The target is a Tat pathway signal sequence domain protein from Cohaesibacter.

Target sequence (residues written without a prefix): MPIRKSFLIGFSCLFPLLHASAQATEAAPNSDRVISVELNNAQALEGACRLSFLIRNDLGVPLETMGIEIVMLDKKGLAQDLMVLSTGALSEGKRRLRQFDLPDVDCDALSEILINDVSDCQAEGMTASSCLAALRPSSRTNIKLGL

Starting antibody Fv (heavy chain H:, light chain L:, each numbered sequentially): VH: DVQLQESGPSLVKPSQTLSLTCSVTGDSVTRFRWSWIRKFPGNRLEYMGYVNLSGKSYYNPSLKSRISITRDTSKNQYYLDLNSVTTEDTATYYCANLDKFYWGQGTLVTVSA VL: DIVLTQSPATLSVTPGNSVSLSCRASQSDVDFVHWYQQKSHESPRLLIKYTSTLESGIPSRFSGSGSGTDFTLSINSVETEDFGMYFCQQNTFLPYTFGGGTKLEIK

The predicted pose of the binder on its target:
Amino acid sequence: MPIRKSFLIGFSCLFPLLHASAQATEAAPNSDRVISVELNNAQALEGACRLSFLIRNDLGVPLETMGIEIVMLDKKGLAQDLMVLSTGALSEGKRRLRQFDLPDVDCDALSEILINDVSDCQAEGMTASSCLAALRPSSRTNIKLGL
Amino acid sequence: DVQLQESGPSLVKPSQTLSLTCSVTGDSVTRFRWSWIRKFPGNRLEYMGYVNLSGKSYYNPSLKSRISITRDTSKNQYYLDLNSVTTEDTATYYCANLDKFYWGQGTLVTVSA
Amino acid sequence: DIVLTQSPATLSVTPGNSVSLSCRASQSDVDFVHWYQQKSHESPRLLIKYTSTLESGIPSRFSGSGSGTDFTLSINSVETEDFGMYFCQQNTFLPYTFGGGTKLEIK
């Protein structure tokens, strides 16, 4: 049965690999150096829209700072406002919640928040360009967060 | 490079409207928030407000309803109007972008009879 | 409004010595400040952004640190060109606010 030859090869690989690769059970995907940004909540307040962003540093190195330029788009896709969302200092694997109030904005008037640029990024081995490429946006709200 | 340049009168009489222009070169007045800031003779800096990407403005509550910030996209300019000025409005006025850290050179406006 | 309290108001230093300038925010959710230098009749010059990021073209003798309510601008080996006013600024909460300034002067 020719398929059984792969089983014997499995025994020969037991040595180096199952040790070396450690495999699908690896706790952290270090090859996926990412910065996760989630629009966690959009809360209507009297005279404002409160946005909450949950940011996680999975770069494998500390972030000393990162500035993420975000643009608020209305339901026609027109840019309304721009702010810089800063991570501040953020250790590897650390999450941080950042809140902003948009004055005189109805949350229901927003359709998408666009990540327009990374205005600065200080982490060992990173540039603003590579930090932008490492961003993984998501949203738990009716407002999209995208690139 | 982006440059911001203030222009307007250097002397305004009390009760009149102070009107200033910021001319923007090297970028579009429609792409960012564009601000006015003033510095009083005692070195106190005050944020006055901005005009945003849609042409909507934010004003510092301390200026109440005296302030208006507007823009002209065809001229790539934005403007400050401050109504009913008093001698306490004597200051150096700056146009700025505080998201990109662009600053104009500033213009001294004296409010005097 | 967020109050940024800078201290000392005036700091006299002999060139070559190191100094630290303080900026204290009235709320702990001010995550960072920016630091500016301003000389007479000039616009503010950005030195440090987001608490600790040195602006391009600024000498490395300038550095920033802090978190929560307490922020510090440090100047190692002050040079004669460093004399002037220093301001911290927050743009987390509207209206944005500036500190009252620290005057750095020759001793």

All structures and binding changes here are computed predictions, unconfirmed by measurement.

## Round 1

Problem: Is this binder improved by H:Leu53 to Arg?

Solution: It appears not; predicted binding worsens greatly. The leucine, in CDR-H2, nestles against target Ala79, Asp81 and Leu82, whereas the variant cannot be placed reliably. A long, charged side chain probably suits this partly nonpolar patch poorly.

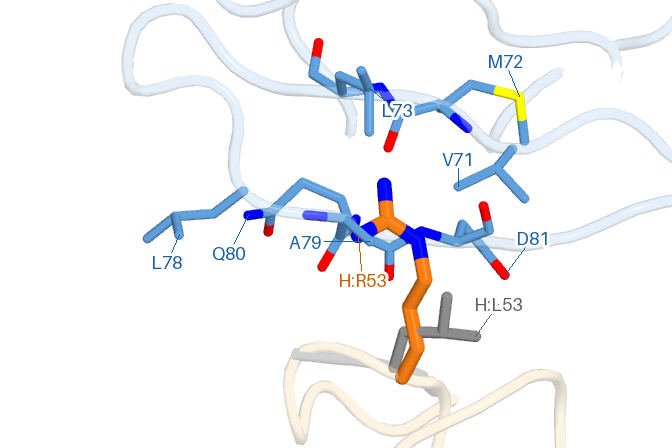
H:Leu53 to Arg, overlaid on the earlier pose near Ala79 and Asp81, with the old side chain gray, the new orange and target residues blue. Dashes in these pictures mark polar contacts in a single prediction; the text counts only contacts that most of the models share.

## Round 2

Problem: Should H:Asp99 to Ser be considered a downgrade from the best design so far?

Solution: Yes, a large predicted downgrade. The CDR-H3 aspartate rests against Leu82, and with serine no dependable binding arrangement emerges. The position may need more reach, a negative charge, or both.

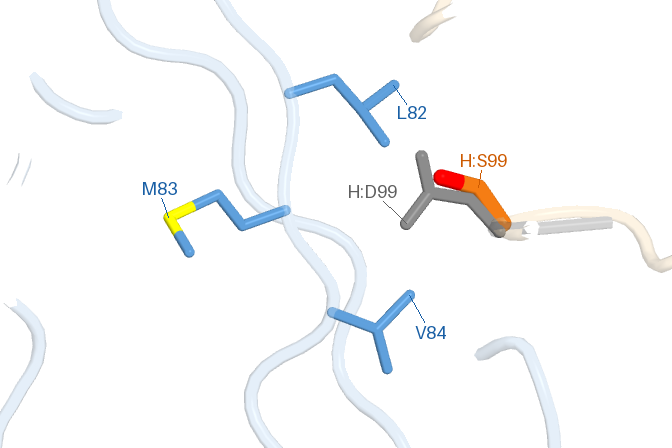
H:Asp99 to Ser, overlaid near Leu82, Met83 and Val84.

## Round 3

Problem: What's the binding verdict on H:Leu53 to Asp?

Solution: Unfavorable: much weaker predicted binding, with an uncertain pose. Aspartate could repel Asp81, but since both charges fail here, the likelier common cause is losing leucine's nonpolar fit against Ala79 and Leu82.

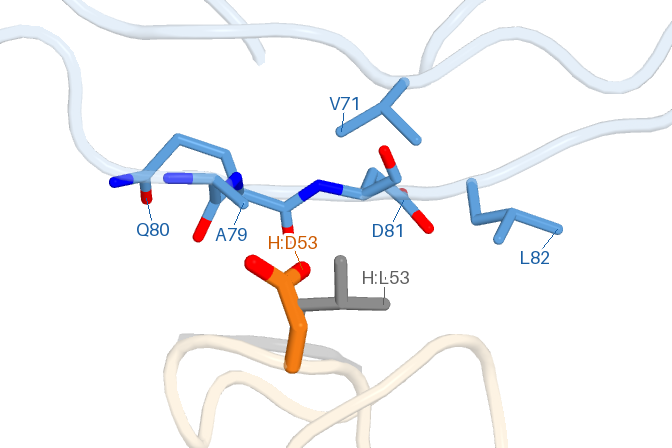
H:Leu53 to Asp, overlaid near Ala79, Asp81 and Leu82.

## Round 4

Problem: Is this binder improved by H:Lys100 to Glu?

Solution: It appears not; predicted binding worsens. This CDR-H3 lysine forms a salt bridge with Glu69. Glutamate puts two negative charges together, presumably turning attraction into repulsion. L:Asp31 also loses its packing against Arg98.

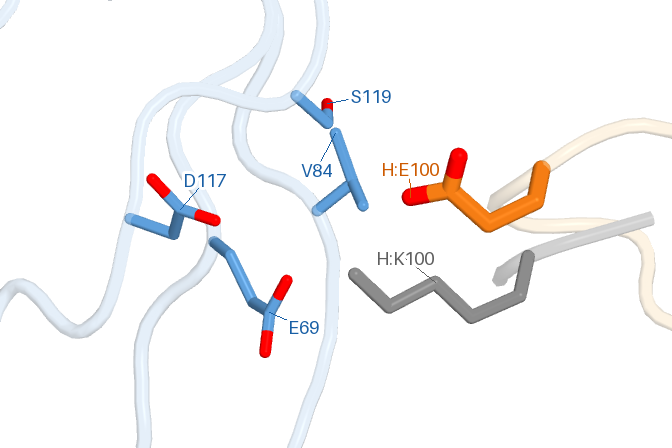
H:Lys100 to Glu beside Glu69, Val84 and Ser119.

## Round 5

Problem: Is H:Asn52 to Ser a downgrade?

Solution: No, the prediction is essentially a lateral move. Serine preserves this CDR-H2 residue's hydrogen bond to the Gln80 backbone and its contact with Asp81, suggesting that either small polar side chain serves. Asparagine stays.

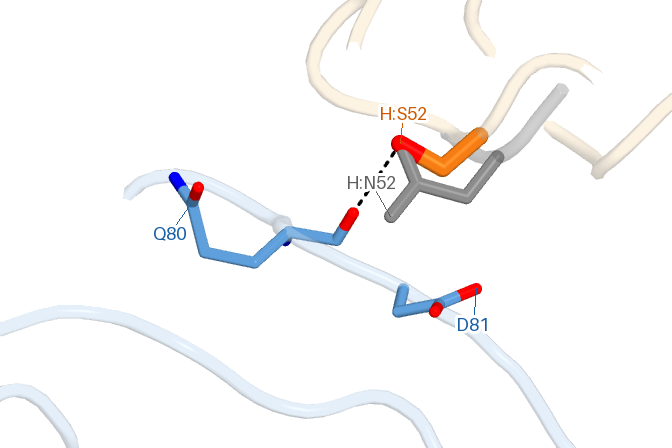
H:Asn52 to Ser beside Gln80 and Asp81.

## Round 6

Problem: What's the binding verdict on H:Lys56 to Asn?

Solution: Indifferent: no real change is predicted. Lysine, in CDR-H2, hydrogen-bonds to the Asp104 backbone, while asparagine makes no lasting contact. That bond seems dispensable, but the replacement is not carried forward.

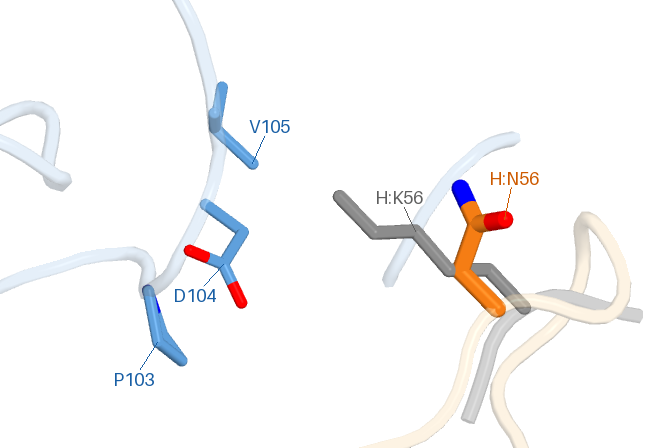
H:Lys56 to Asn near Pro103 and Asp104.

## Round 7

Problem: Is this binder improved by H:Asn52 to His?

Solution: It appears not; computed binding is far weaker, and the complex has no trustworthy pose. Asparagine and serine both fit against Gln80 and Asp81, so histidine's ring may be too bulky.

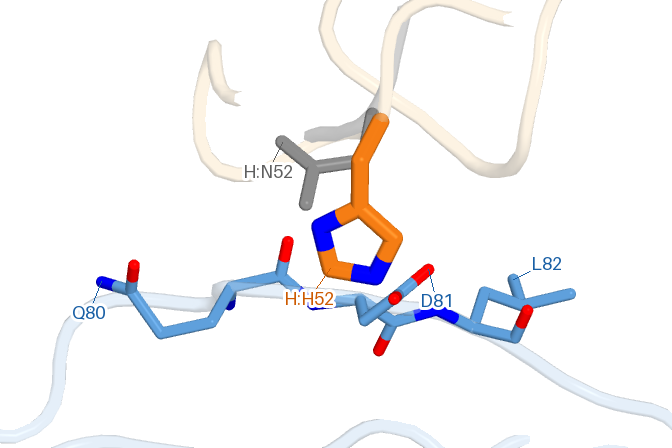
H:Asn52 to His, overlaid near Gln80, Asp81 and Leu82.

## Round 8

Problem: Should H:Lys56 to Asp count as a downgrade?

Solution: Yes, a severe predicted one, leaving the binder's placement unclear. Losing the bond to Asp104 was harmless with asparagine, so the probable culprit is negative charge near that acidic target residue.

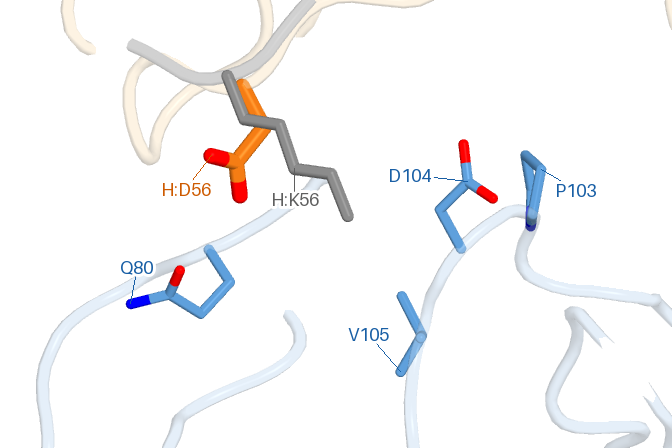
H:Lys56 to Asp, overlaid near Pro103 and Asp104.

## Round 9

Problem: What's the binding verdict on H:Asp99 to Glu?

Solution: Favorable: much stronger predicted binding, making this the best design so far. Glutamate keeps the charge and adds reach, yet touches Leu82 as aspartate did, so its own contacts do not explain the gain. Adjustments elsewhere may contribute: new hydrogen bonds join H:Ser54 to the Gln80 backbone, the L:Asp29 backbone to Arg98, and L:Asp31 to Ser86, although some light-chain packing is lost.

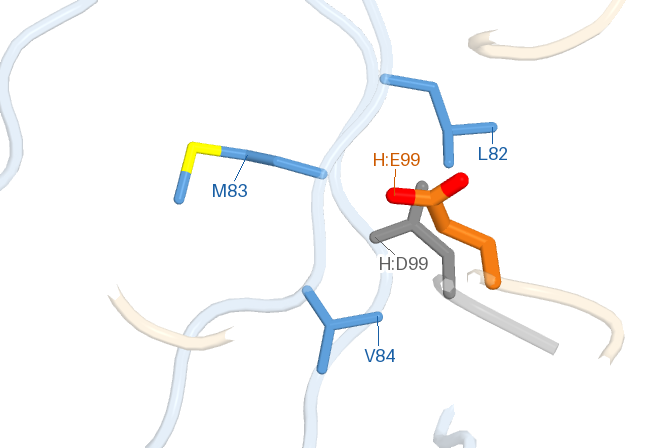
H:Asp99 to Glu beside Leu82, Met83 and Val84.

## Round 10

Problem: Is the binder, now carrying H:Glu99, improved by H:Arg31 to Tyr?

Solution: It appears not; predicted binding is about the same. The CDR-H1 arginine only grazes Leu82, whereas tyrosine settles against it. The pose shifts, adding contacts with Glu69 and Met83 but breaking hydrogen bonds to Gln80 and Leu82. These changes may cancel out, and arginine stays.

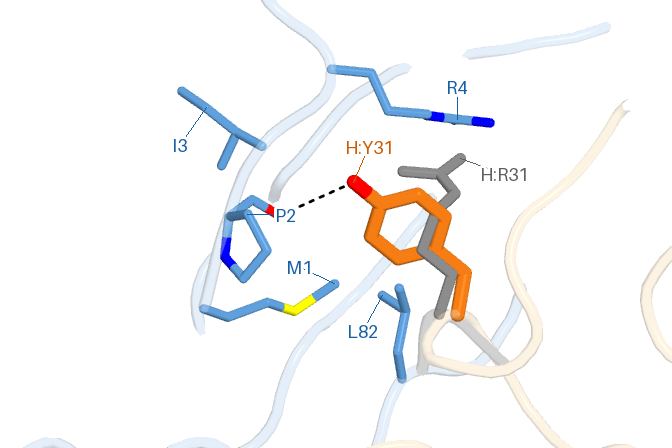
H:Arg31 to Tyr near Leu82 and target residues Met1 to Arg4.

## Round 11

Problem: Is L:Tyr50 to Arg a downgrade from the best design so far?

Solution: Yes, a predicted downgrade. The CDR-L2 tyrosine lies against Ser119 and Asp120, its backbone hydrogen-bonded to Gln122. Arginine instead forms a salt bridge with Asp120, hydrogen-bonds to Thr65 and touches Ser86. However, H:Arg33 and H:Ser54 lose hydrogen bonds to Leu82 and Gln80, respectively, which may outweigh the gains.

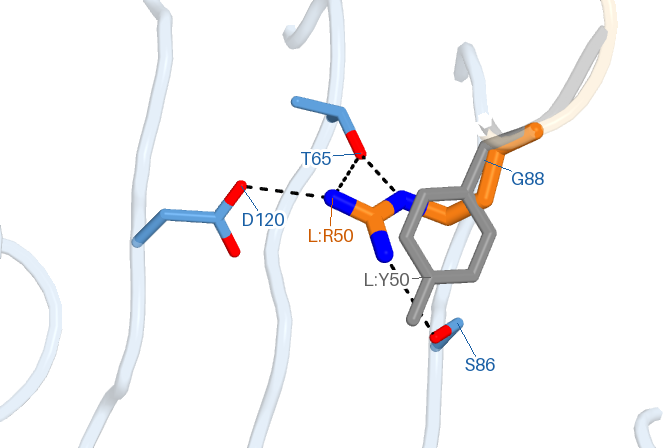
L:Tyr50 to Arg near Thr65, Ser86 and Asp120.

## Round 12

Problem: What's the binding verdict on L:Asp29 to Gly?

Solution: Unfavorable: much weaker binding is expected. This residue's backbone hydrogen bond to Arg98 disappears, as does the salt bridge between L:Asp31 and Arg96. Glycine can make backbone bonds too, so its flexibility may be unsettling CDR-L1.

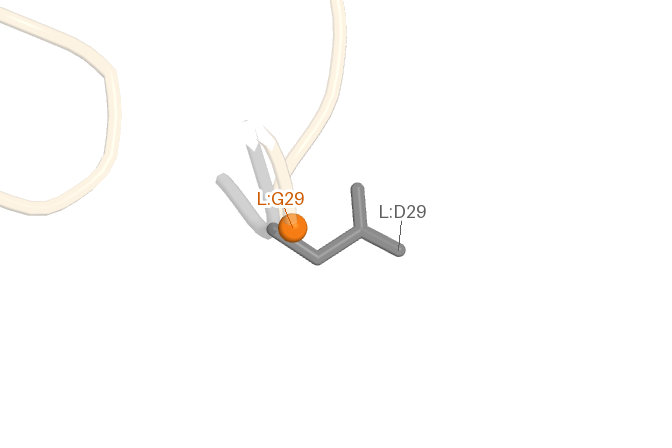
L:Asp29 to Gly, with no target residue close enough to show.

## Round 13

Problem: Is this binder improved by L:Phe93 to Glu?

Solution: It appears not; predicted binding worsens sharply. The CDR-L3 phenylalanine only brushes Arg98, Gln99 and Phe100. Glutamate holds no stable contact, and bonds to Gln80, Leu82 and Arg96 vanish elsewhere. Losing the ring's light touch hardly explains this; negative charge near Asp101 might.

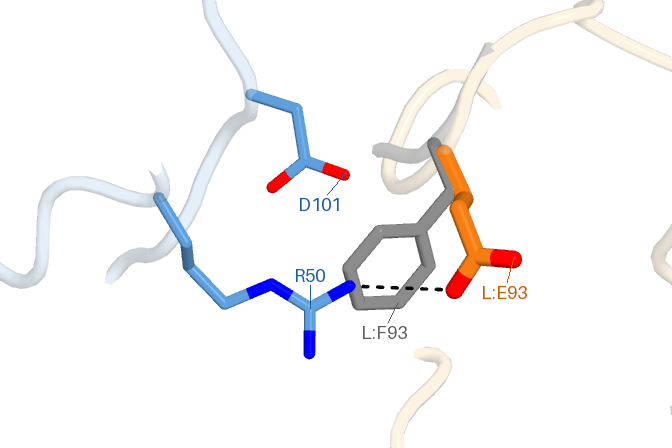
L:Phe93 to Glu near target Arg50 and Asp101.

## Round 14

Problem: Should L:Leu94 to Phe be considered a downgrade?

Solution: Yes, modelled binding weakens. Leucine, also in CDR-L3, leans on Pro103, a contact phenylalanine fails to maintain, and hydrogen bonds around Gln80 rearrange. Both side chains are hydrophobic, so shape probably matters here.

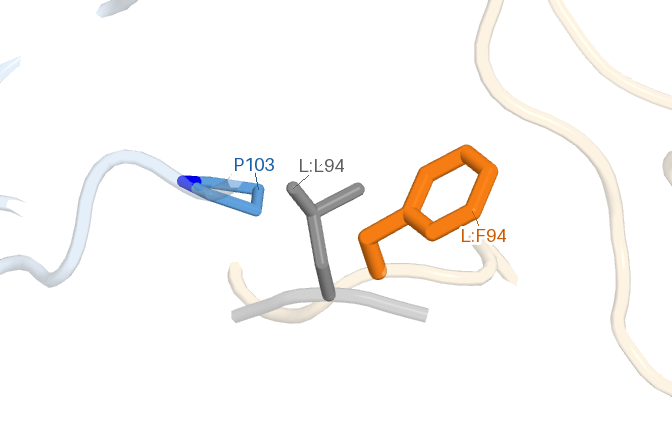
L:Leu94 to Phe near Pro103.

## Round 15

Problem: What's the binding verdict on H:Lys100 to Tyr?

Solution: Favorable: stronger predicted binding, and the replacement is carried forward. Tyrosine trades the salt bridge with Glu69 for a hydrogen bond and also presses against Val84 and Ser119. The pose shifts: H:Arg31 now forms a salt bridge with Glu69, H:Arg33 meets Met83 and H:Glu99 meets Val84, while some hydrogen bonds elsewhere are lost. Unlike glutamate, both lysine and tyrosine can donate a hydrogen bond to Glu69, and the ring's added packing plausibly gives tyrosine the edge.

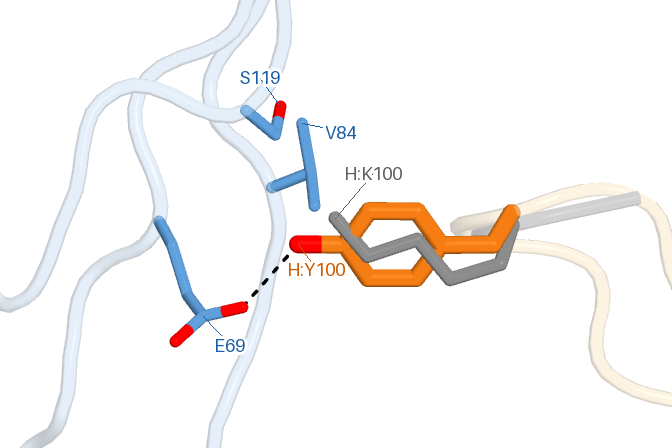
H:Lys100 to Tyr beside Glu69, Val84 and Ser119.

## Round 16

Problem: Is this binder improved by L:Phe93 to Ala?

Solution: It appears not; the prediction hardly changes. Phenylalanine now rests against Gln99, and alanine gives up that contact. The ring seems dispensable, which points to charge as glutamate's earlier problem, though the pose has since shifted. Phenylalanine stays.

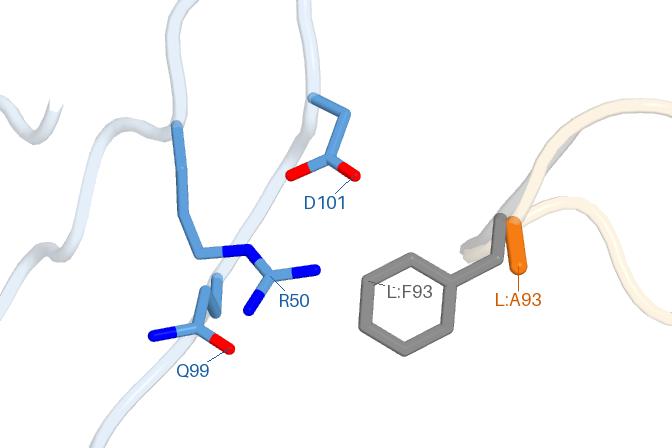
L:Phe93 to Ala near target Arg50, Gln99 and Asp101.

## Round 17

Problem: Is L:Phe32 to Tyr a downgrade?

Solution: Yes, a predicted downgrade. The CDR-L1 phenylalanine fits against Thr87, Gly88, Arg96 and Arg98. Tyrosine retains only Arg98, and L:Thr92 loses its hydrogen bond to that residue. The extra hydroxyl may keep the ring from seating fully.

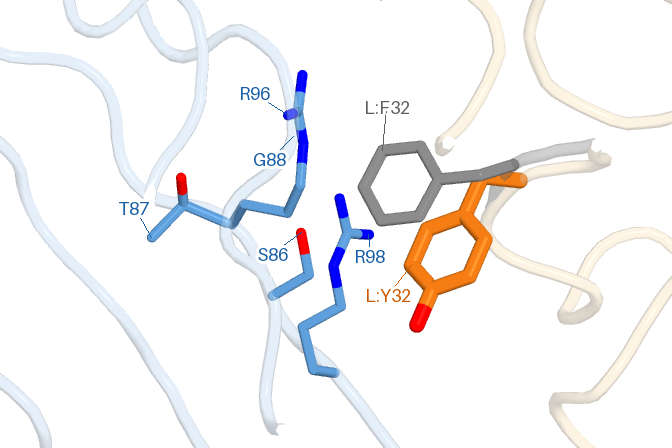
L:Phe32 to Tyr near Thr87, Gly88, Arg96 and Arg98.

## What this target wants

The best design overall combines H:Asp99 to Glu with H:Lys100 to Tyr. It is predicted to bind far better than the start, through a confidently modelled interface.

Final sequence: VH: DVQLQESGPSLVKPSQTLSLTCSVTGDSVTRFRWSWIRKFPGNRLEYMGYVNLSGKSYYNPSLKSRISITRDTSKNQYYLDLNSVTTEDTATYYCANLEYFYWGQGTLVTVSA VL: DIVLTQSPATLSVTPGNSVSLSCRASQSDVDFVHWYQQKSHESPRLLIKYTSTLESGIPSRFSGSGSGTDFTLSINSVETEDFGMYFCQQNTFLPYTFGGGTKLEIK

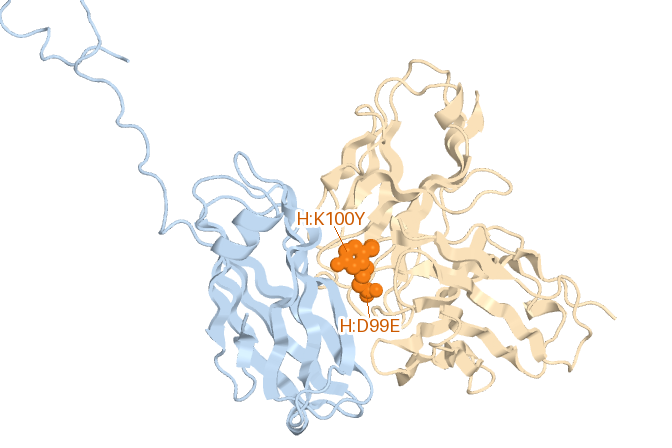
The final complex, with the target pale blue, the binder pale orange, and H:Glu99 and H:Tyr100 as orange spheres.

The predictions favor a heavy chain that covers the target from Ala79 to Val84: a small polar residue at H:52, nonpolar leucine at H:53 and glutamate at H:99, with H:Arg33 pairing with Asp81. At H:100 they favor a hydrogen-bond donor for Glu69, preferably tyrosine, which also reaches Val84 and Ser119.

In the light chain, they favor keeping L:Phe32 against Arg96 and Arg98, L:Tyr50 by Ser86, L:Leu94 on Pro103, and aspartate over glycine at L:29. H:56 and L:93 tolerate the smaller neutral residues tried.

They disfavor either charge at H:53, negative charge at H:56, H:100 or L:93, and added bulk at H:52, L:32 or L:94.